User: The target is ribosomal-protein-S18p-alanine acetyltransferase from Euzebya, or possibly one domain of it: MTAVTVRPMVPDHLPEVLAIEQAVQPQPWTEGLFLAELAEPTRAYRVALDPSGTVLGFGGILVAVDEMHVTTLATSADHLRRGIASHLMVELMDEALARGATAATLEVRTENHAAQRLYARFGFAPVGVRPGYYAATGEDALIMWAHDIDGADAARRLDGLRVASATARTATLEGAR

The starting binder is an antibody Fv: VH: QVQLVQSGAEVKKPGASVKVSCKASGYPFKDLDISWVRQAPGQGLEWMGVIDREGNINYAQKLQGRVTMTTDTSTSTAYMELRSLRSDDTAVYYCARDERAAPSVWGQGTTVTVSS VL: DIQMTQSPSSLSASVGDRVTITCRASEDIYTFLSWYQQKPGKAPKLLIYAADKLATGVPSRFSGSGSGTDFTLTISSLQPEDFATYYCQQSKKYYTFGQGTKLEIK

Modelled complex:
Amino acid sequence: MTAVTVRPMVPDHLPEVLAIEQAVQPQPWTEGLFLAELAEPTRAYRVALDPSGTVLGFGGILVAVDEMHVTTLATSADHLRRGIASHLMVELMDEALARGATAATLEVRTENHAAQRLYARFGFAPVGVRPGYYAATGEDALIMWAHDIDGADAARRLDGLRVASATARTATLEGAR
Amino acid sequence: QVQLVQSGAEVKKPGASVKVSCKASGYPFKDLDISWVRQAPGQGLEWMGVIDREGNINYAQKLQGRVTMTTDTSTSTAYMELRSLRSDDTAVYYCARDERAAPSVWGQGTTVTVSS
Amino acid sequence: DIQMTQSPSSLSASVGDRVTITCRASEDIYTFLSWYQQKPGKAPKLLIYAADKLATGVPSRFSGSGSGTDFTLTISSLQPEDFATYYCQQSKKYYTFGQGTKLEIK
């Protein structure tokens, strides 16, 4: 496993971010949309980088008042199941908490079971379905919520995920994959 | 937390239209989903529809064709218009922030009375 | 449409009582069920989402349970401020509310 550093997304990352977005998302965001999101004070975007500065994945949130919304989360197909999404989520949850969030929400395709399992590990629970939410494909969205993300139970969960992410990265570097 | 303040009570005749406003504060309006729910006197709650932060709208099928939901981001206000009013449209009309797949924070309600 | 049926339609109870209210869906709605409290002349207040998750600021004497078609709201020790009408609501296909359960002081 490659060592992973999570950093704020800046425009210089966008060529690689767009390459990942276009390869993995059914309805890819445009460069213009990413630039608009980077300019919004309520948003926070992160990239996961290897030691050479190659973008392995990215994610973002909005925080308004006391609520976090996960706006996007994607990893390079070449680095699936290497904990990149978990690294990003830990950093994004930390940022939301620093901005005063007490709850979090997201939409995810009903057929994206891998993402749903990831979000469940971070304390999100399914609360309903929006039929036909993704208009271009006609796909349904599962709505997920995490409440009391600033509470003691949530803090223990997040700390456990932070430790597991750091331990897996170290073990993978030593054990080869 | 968001606060939702609705327009005042309305008395209408059958066949008229009513437009109820819902002004939001304490949260960025562009990031709100707004549901509309009504409650006839002595009756339960009836969901009317939702307009999401991206402008997508889903109406309850019973009301399809008679209801229009809109927003005005410059005034942080959502609107619900119900046309071709009938006496059984007499109700309290609520706007609510739609979160957790539920109307969660509610306005104070707007009484609409339809009488001949 | 998914029909939601509450039982009982009304009940009387005393402060300190344990109260249960049930809600049945006409089809499997998994855990996509919310509970609301409404006092006379007031807007509803969300109590429970995802069948068993308490909304922010809701006292722990409230709890929800169930999955599939049968759901229960429980108040473990009834307080004076709990006398109200309670509604369930499904979120599998937008929203249908139950007809309500009126909880009155004995």
């Amino acid at each position: 496993m490659t060592a992973v550093t999570v950093r704020p997304m800046v425009p210089d990352h966008l060529p690689e971010v767009l390459a990942i977005e276009q390869a993995v998302q059914p309805q890819p965001w445009t460069e213009g949309l990413f630039l608009a999101e980077l300019a919004e004070p309520t948003r926070a975007y992160r990239v996961a980088l290897d030691p050479s500065g190659t973008v392995l994945g990215f994610g973002g949130i909005l925080v308004a008042v006391d609520e976090m919304h996960v706006t996007t989360l994607a990893t390079s197909a070449d680095h699936l199941r290497r904990g990149i999404a978990s690294h990003l989520m830990v950093e994004l949850m930390d940022e939301a908490l620093a901005r005063g969030a007490t709850a979090a929400t997201l939409e995810v395709r009903t057929e994206n079971h891998a993402a749903q399992r990831l979000y469940a590990r971070f304390g999100f629970a399914p609360v309903g379905v929006r039929p036909g939410y993704y208009a271009a494909t006609g796909e349904d969205a599962l709505i997920m919520w995490a409440h009391d993300i600033d509470g003691a139970d949530a803090a223990r969960r997040l700390d456990g995920l932070r430790v597991a992410s750091a331990t897996a990265r170290t073990a993978t570097l030593e054990g080869a994959r | 937390q968001v606060q939702l303040v609705q327009s005042g009570a309305e008395v209408k005749k059958p066949g008229a239209s009513v437009k109820v406003s819902c002004k939001a504060s304490g949260y960025p309006f562009k990031d709100l989903d707004i549901s509309w729910v009504r409650q006839a006197p002595g009756q339960g709650l009836e969901w009317m529809g939702v307009i999401d932060r991206e402008g997508n709208i889903n109406y309850a099928q019973k009301l399809q064709g008679r209801v229009t939901m809109t927003t005005d981001t410059s005034t942080s206000t959502a609107y619900m218009e119900l046309r071709s009013l009938r006496s059984d449209d007499t109700a309290v009309y609520y706007c609510a922030r739609d979160e957790r797949a539920a109307p969660s924070v509610w306005g104070q309600g707007t009484t609409v009375t339809v009488s001949s | 449409d998914i029909q939601m049926t509450q039982s009982p339609s009304s009940l009387s109870a005393s402060v300190g009582d344990r109260v249960t209210i049930t809600c049945r869906a006409s089809e499997d709605i998994y855990t996509f069920l919310s509970w609301y409290q409404q006092k006379p002349g007031k807007a509803p207040k969300l109590l429970i989402y995802a069948a068993d998750k308490l909304a922010t600021g809701v006292p722990s004497r409230f709890s929800g349970s169930g999955s599939g078609t049968d759901f229960t709201l429980t108040i473990s020790s009834l307080q004076p401020e709990d006398f109200a009408t309670y509604y369930c609501q499904q979120s599998k296909k937008y929203y249908t509310f139950g007809q309500g359960t009126k909880l009155e002081i004995k």

Where is the site?

Advisor: It lies mostly on strands, taking in Arg43, Leu62, Glu67, His69, Glu107, the stretch from Ala125 to Arg130, Trp145 and His147, with loop residues such as Pro131 and Tyr133. Binder residues are marked heavy or light and numbered sequentially along each chain; unmarked residues are the target's. Every structure and binding effect here is computed, not measured.

User: Light Phe32 lies along Pro126 to Val129 and against Leu142, while light Tyr94 rests on Pro131. What do isoleucine in place of light Phe32 and histidine in place of light Tyr94 do to binding?

Advisor: They greatly impair predicted binding, so the starting design remains the current lead. The variant has no reliable placement on the target. Both side chains shrink, which may cost nonpolar contact.

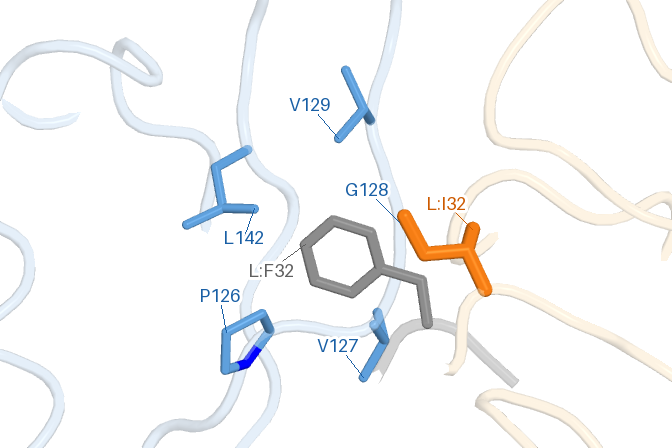
Isoleucine in place of light Phe32 near Pro126 to Val129 and Leu142, with the old side chain gray, the new one orange and target residues blue. Here and below, any dashes link polar atoms that lie close in one sampled model; the discussion ignores those that don't recur across predictions.

User: Heavy Tyr27 touches Ala64 and Val65, and heavy Arg97 forms a salt bridge with Glu67. Do lysine in place of heavy Tyr27 and serine in place of heavy Arg97 tend to improve or spoil binding?

Advisor: They are predicted to spoil it badly and are dropped. The binder's position becomes uncertain. Lysine probably suits that nonpolar patch poorly, and serine cannot supply the salt bridge.

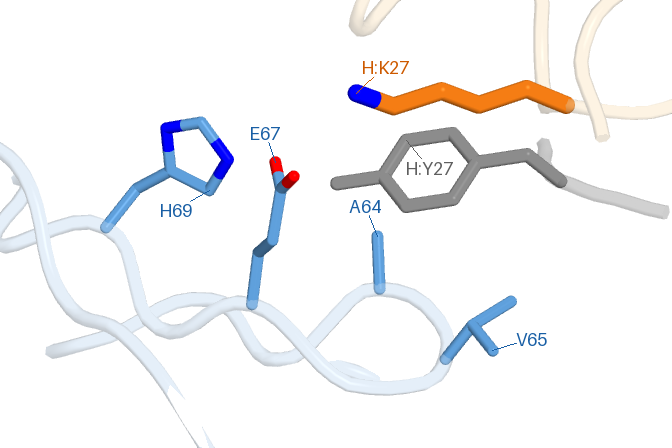
Lysine in place of heavy Tyr27, with Ala64, Val65, Glu67 and His69.

User: Light Tyr49 meets Val127 and His147, and light Ala50 grazes Pro126 and Val127. Does binding rise with phenylalanine in place of light Tyr49 and aspartate in place of light Ala50?

Advisor: No, predicted binding falls steeply, and the current lead stays. No trustworthy arrangement emerges. A charge beside nonpolar residues may be costly, though the missing hydroxyl could also matter.

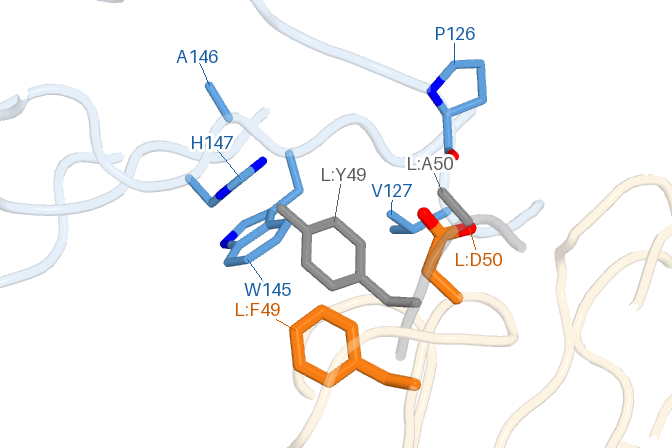
Phenylalanine in place of light Tyr49 and aspartate in place of light Ala50, near Pro126, Val127, Trp145 and His147.

User: Light Phe32 covers the strand around Val127, whereas light Ala55 has no consistent contact. Tell me plainly whether glutamate in place of each helps or harms.

Advisor: It harms predicted binding severely, so neither is kept. The complex is again poorly defined. A carboxylate seems a poor substitute for a ring on that largely nonpolar surface.

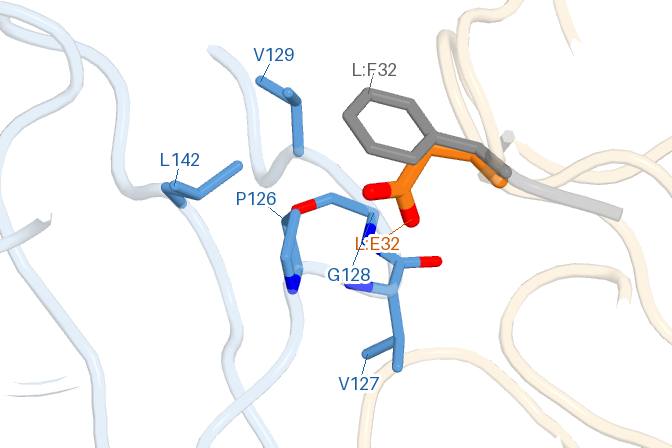
Glutamate in place of light Phe32, laid onto the earlier design's pose, with Pro126 to Val129 and Leu142.

User: Heavy Asp98 pairs with Arg130, and heavy Ala101 touches Val127. Do alanine in place of heavy Asp98 and threonine in place of heavy Ala101 damage the interface?

Advisor: Yes, predicted binding suffers, and the current lead stands. With no dependable placement, I can only suggest a lost charge pair or crowding by the branched threonine.

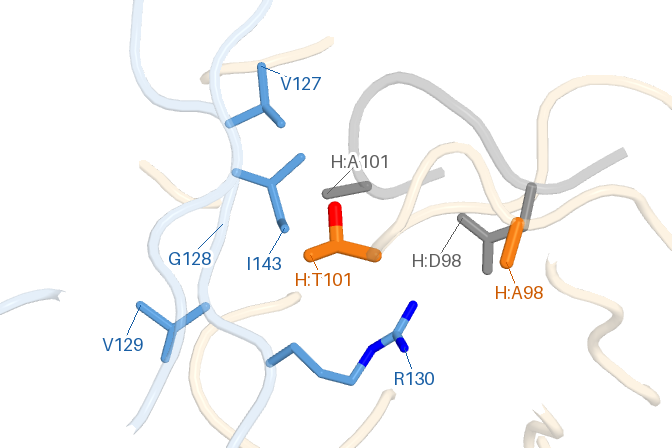
Alanine in place of heavy Asp98 and threonine in place of heavy Ala101, with Val127 to Arg130 and Ile143.

User: Heavy Glu99 rests on Trp145, close to the similarly charged Glu67, and light Tyr95 brushes Arg130. With arginine in place of heavy Glu99 and glutamine in place of light Tyr95, does the binder hold on differently?

Advisor: Yes, it is predicted to hold on far better, and this variant becomes the current lead. Heavy Arg99 keeps the Trp145 contact and forms a salt bridge with Glu67, while light Gln95 makes no lasting contact. Heavy Arg53 also pairs with Glu107. Turning repulsion into attraction is the likeliest explanation, though the replacements are not tested separately.

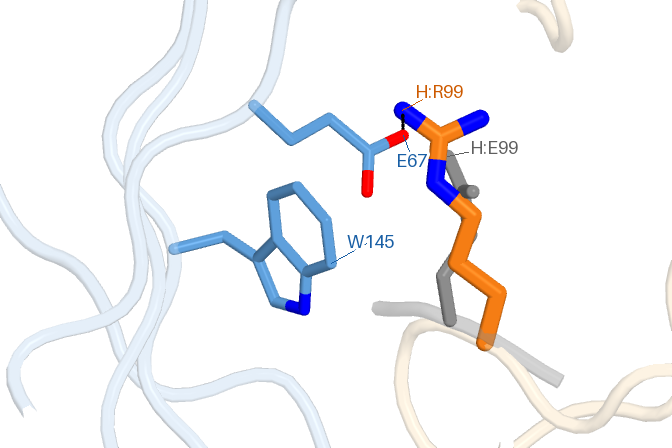
Arginine in place of heavy Glu99, with Glu67 and Trp145.

User: Heavy Asp31 pairs with Arg43 and touches Leu62, and light Tyr94 sits on Pro131. Explain what glutamate in place of heavy Asp31 and tryptophan in place of light Tyr94 do.

Advisor: They enhance predicted binding, and both carry forward. Heavy Glu31 keeps the same partners, while light Trp94 reaches Arg130 as well as Pro131. Heavy Arg100 leaves Trp145 for Glu107 and Tyr133. The broader ring, the longer acid or that rearrangement could each contribute.

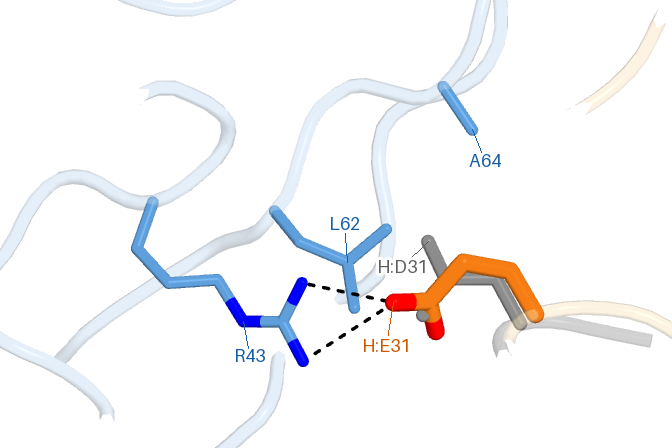
Glutamate in place of heavy Asp31, with Arg43, Leu62 and Ala64.

User: Heavy Arg99 engages Glu67 and Trp145. Heavy Arg100 pairs with Glu107 and touches Tyr133, Ile143 and the positive Arg130. Do glutamine in place of heavy Arg99 and tyrosine in place of heavy Arg100 improve or spoil binding?

Advisor: They are predicted to improve it, making this the current lead. Heavy Gln99 hydrogen-bonds to Glu67 and stays against Trp145, so a positive charge appears unnecessary there. Heavy Tyr100 settles against Val127, Trp145 and His147. Aromatic contact and relief of repulsion from Arg130 may outweigh the lost salt bridges.

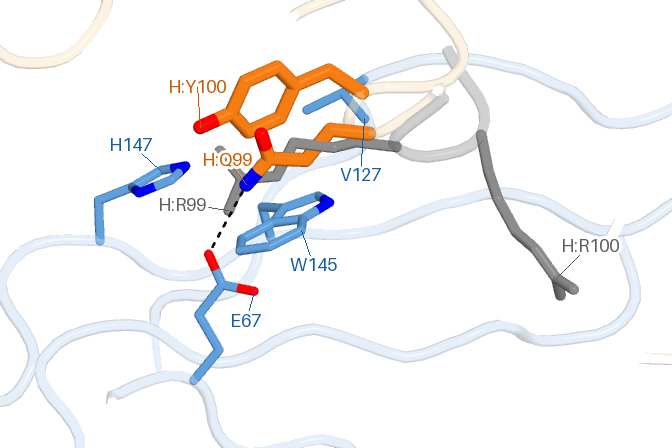
Glutamine in place of heavy Arg99 and tyrosine in place of heavy Arg100, with Glu67, Val127, Trp145 and His147, the old binder laid onto the new pose.

User: Heavy Glu31 meets Arg43 and Leu62, and light Trp94 covers Arg130 and Pro131. Does binding rise with valine in place of heavy Glu31 and phenylalanine in place of light Trp94?

Advisor: No, predicted binding stays about flat, and the current lead is retained. Heavy Val31 gives up the salt bridge but touches Leu62, Ala64 and His69, while light Phe94 keeps only Pro131. New nonpolar contact may offset the losses.

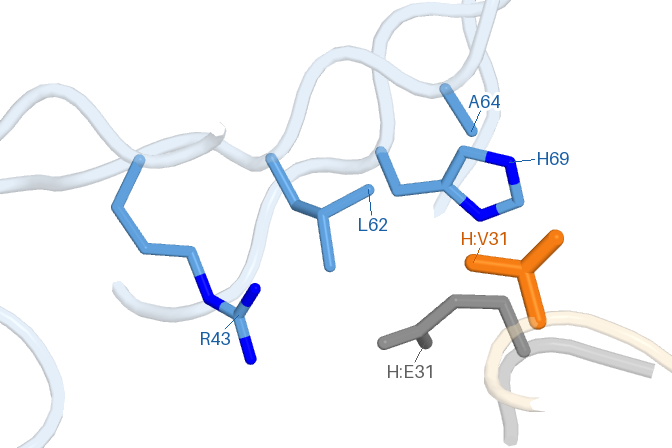
Valine in place of heavy Glu31, with Arg43, Leu62, Ala64 and His69.

User: Heavy Asn56 has no regular partner, and light Phe32 spans Pro126 to Val129 plus Leu142. Does glutamate in place of heavy Asn56, with isoleucine in place of light Phe32, help or harm?

Advisor: It greatly harms predicted binding and is set aside. Heavy Glu56 finds no partner either, and light Ile32 misses Val129 and Leu142. Salt bridges to Arg43 and Arg130 also disappear. The ring's reach probably matters, although every variant lacking it carries a second replacement.

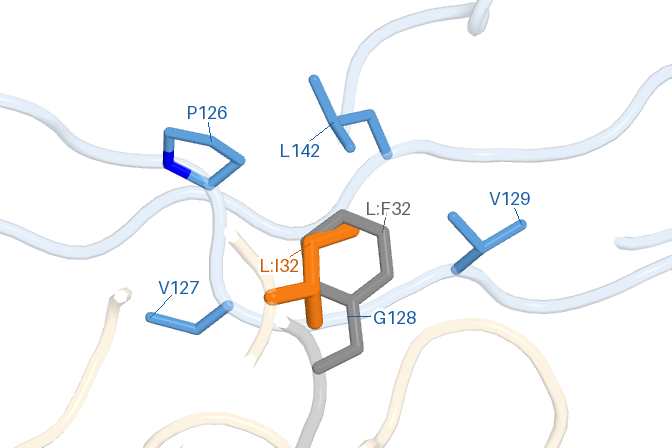
Isoleucine in place of light Phe32, with Pro126 to Val129 and Leu142.

User: Heavy Tyr100 lies against Val127, Trp145 and His147, and heavy Ala101 against Gly128. Do leucine in place of heavy Tyr100 and phenylalanine in place of heavy Ala101 damage the interface?

Advisor: Yes, predicted binding suffers heavily, so neither is adopted. The binder cannot be placed with confidence. Leucine lacks the flat aromatic face, and phenylalanine may not fit where alanine sits against the strand.

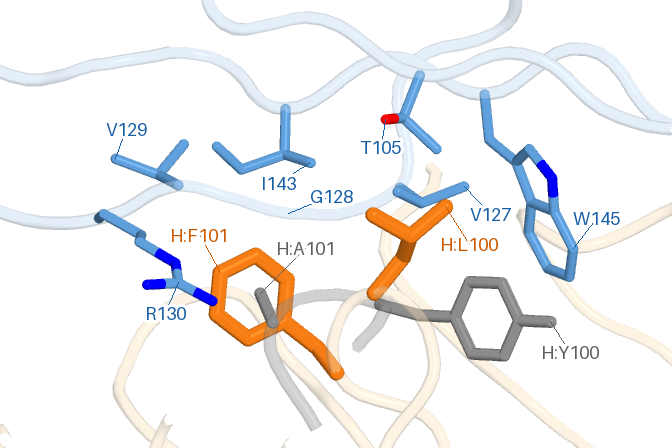
Leucine in place of heavy Tyr100 and phenylalanine in place of heavy Ala101, near Val127 to Arg130, Ile143 and Trp145.

User: Heavy Asp52 only skims Arg130, as light Lys53 does Ala125. With glycine in place of heavy Asp52 and tryptophan in place of light Lys53, does the binder hold on differently?

Advisor: Yes, it is expected to hold on better, and the variant takes over as the current lead. Light Trp53 lies against Ala125 and His147, plausibly covering surface that lysine leaves exposed. Heavy Gly52 adds little directly but may make room for its neighbors: heavy Val50 meets Arg130, heavy Asn56 meets Tyr133, and heavy Asn58 hydrogen-bonds to the Pro131 backbone. Heavy Asp98 loses its salt bridge with Arg130.

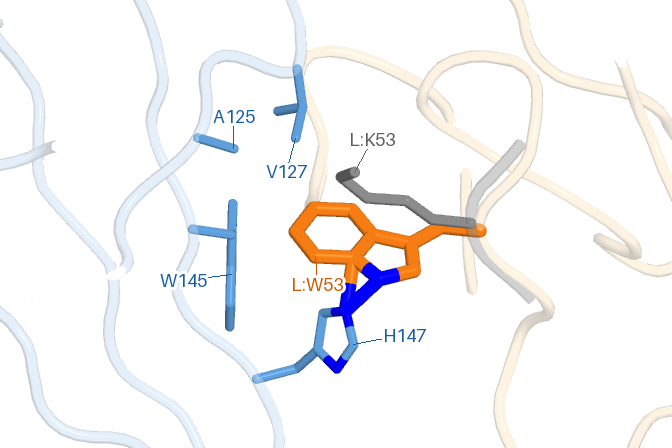
Tryptophan in place of light Lys53, with Ala125, Val127, Trp145 and His147.

User: Heavy Tyr100 now touches Val127 and Trp145, and light Trp53 touches Ala125 and His147. What do isoleucine in place of heavy Tyr100 and lysine in place of light Trp53 do?

Advisor: They sharply impair predicted binding, leaving the current lead unchanged. Heavy Ile100 keeps both partners, but light Lys53 hardly reaches Ala125, and the newly gained contacts with Arg130, Pro131 and Tyr133 vanish. Losing two aromatic faces together may explain the drop.

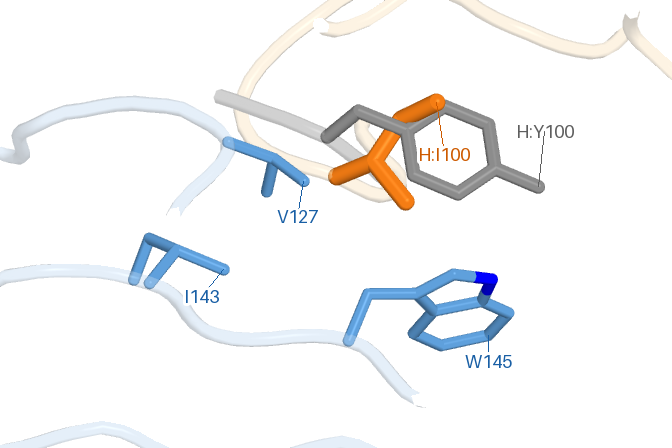
Isoleucine in place of heavy Tyr100, with Val127, Ile143 and Trp145.

User: Heavy Asn58 bonds to the Pro131 backbone, and heavy Tyr100 meets Val127 and Trp145. Do aspartate in place of heavy Asn58 and proline in place of heavy Tyr100 improve or spoil binding?

Advisor: They are predicted to spoil it greatly and are discarded. Heavy Asp58 loses the hydrogen bond, perhaps because it lacks asparagine's amide donor. Heavy Pro100 keeps only Val127 and may distort the loop, since heavy Gln99 loses its backbone bond to Trp145.

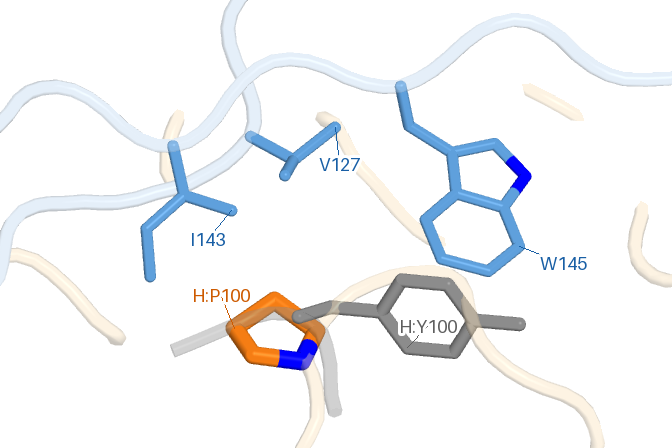
Proline in place of heavy Tyr100, with Val127, Ile143 and Trp145.

User: Which design comes out best?

Advisor: The current lead, with a confidently modelled interface and far better predicted binding than the start. It differs at heavy Glu31, Gly52, Gln99 and Tyr100 and at light Trp53, Trp94 and Gln95.

Its sequence is: VH: QVQLVQSGAEVKKPGASVKVSCKASGYPFKELDISWVRQAPGQGLEWMGVIGREGNINYAQKLQGRVTMTTDTSTSTAYMELRSLRSDDTAVYYCARDQYAAPSVWGQGTTVTVSS VL: DIQMTQSPSSLSASVGDRVTITCRASEDIYTFLSWYQQKPGKAPKLLIYAADWLATGVPSRFSGSGSGTDFTLTISSLQPEDFATYYCQQSKKWQTFGQGTKLEIK

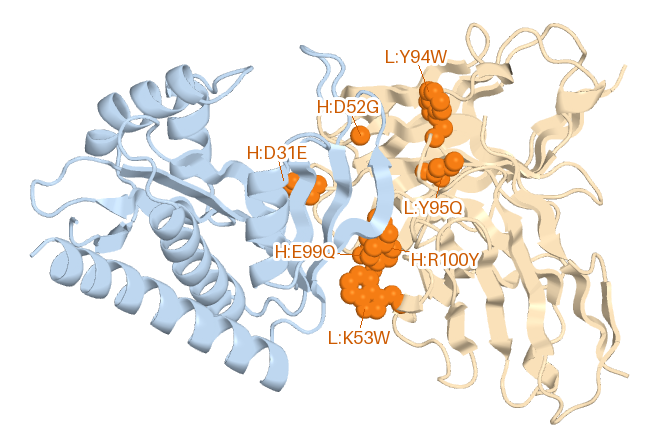
The whole final complex, with the target pale blue, the binder pale orange and side chains that differ from the start as orange spheres.

User: What does this target want from a binder?

Advisor: Allowing that replacements always come in pairs, the predictions favor aromatic cover: light Phe32 along Pro126 to Val129, heavy Tyr100 on Val127 and Trp145, light Trp53 on Ala125 and His147, and heavy Tyr27 on Ala64 and Val65. Light position 94 takes tryptophan or apparently phenylalanine against Pro131.

They also favor complementary polar partners: heavy Arg97 and a hydrogen-bond donor at heavy position 99 for Glu67, heavy Arg53 for Glu107, heavy Asp33 for Arg130, and heavy Asn58 for the Pro131 backbone. Heavy position 31 seems to accept either an acid or valine.

They argue against acids facing Glu67 or the nonpolar surface around Val127, against aliphatic substitutes for light Phe32 or heavy Tyr100, and against enlarging heavy Ala101.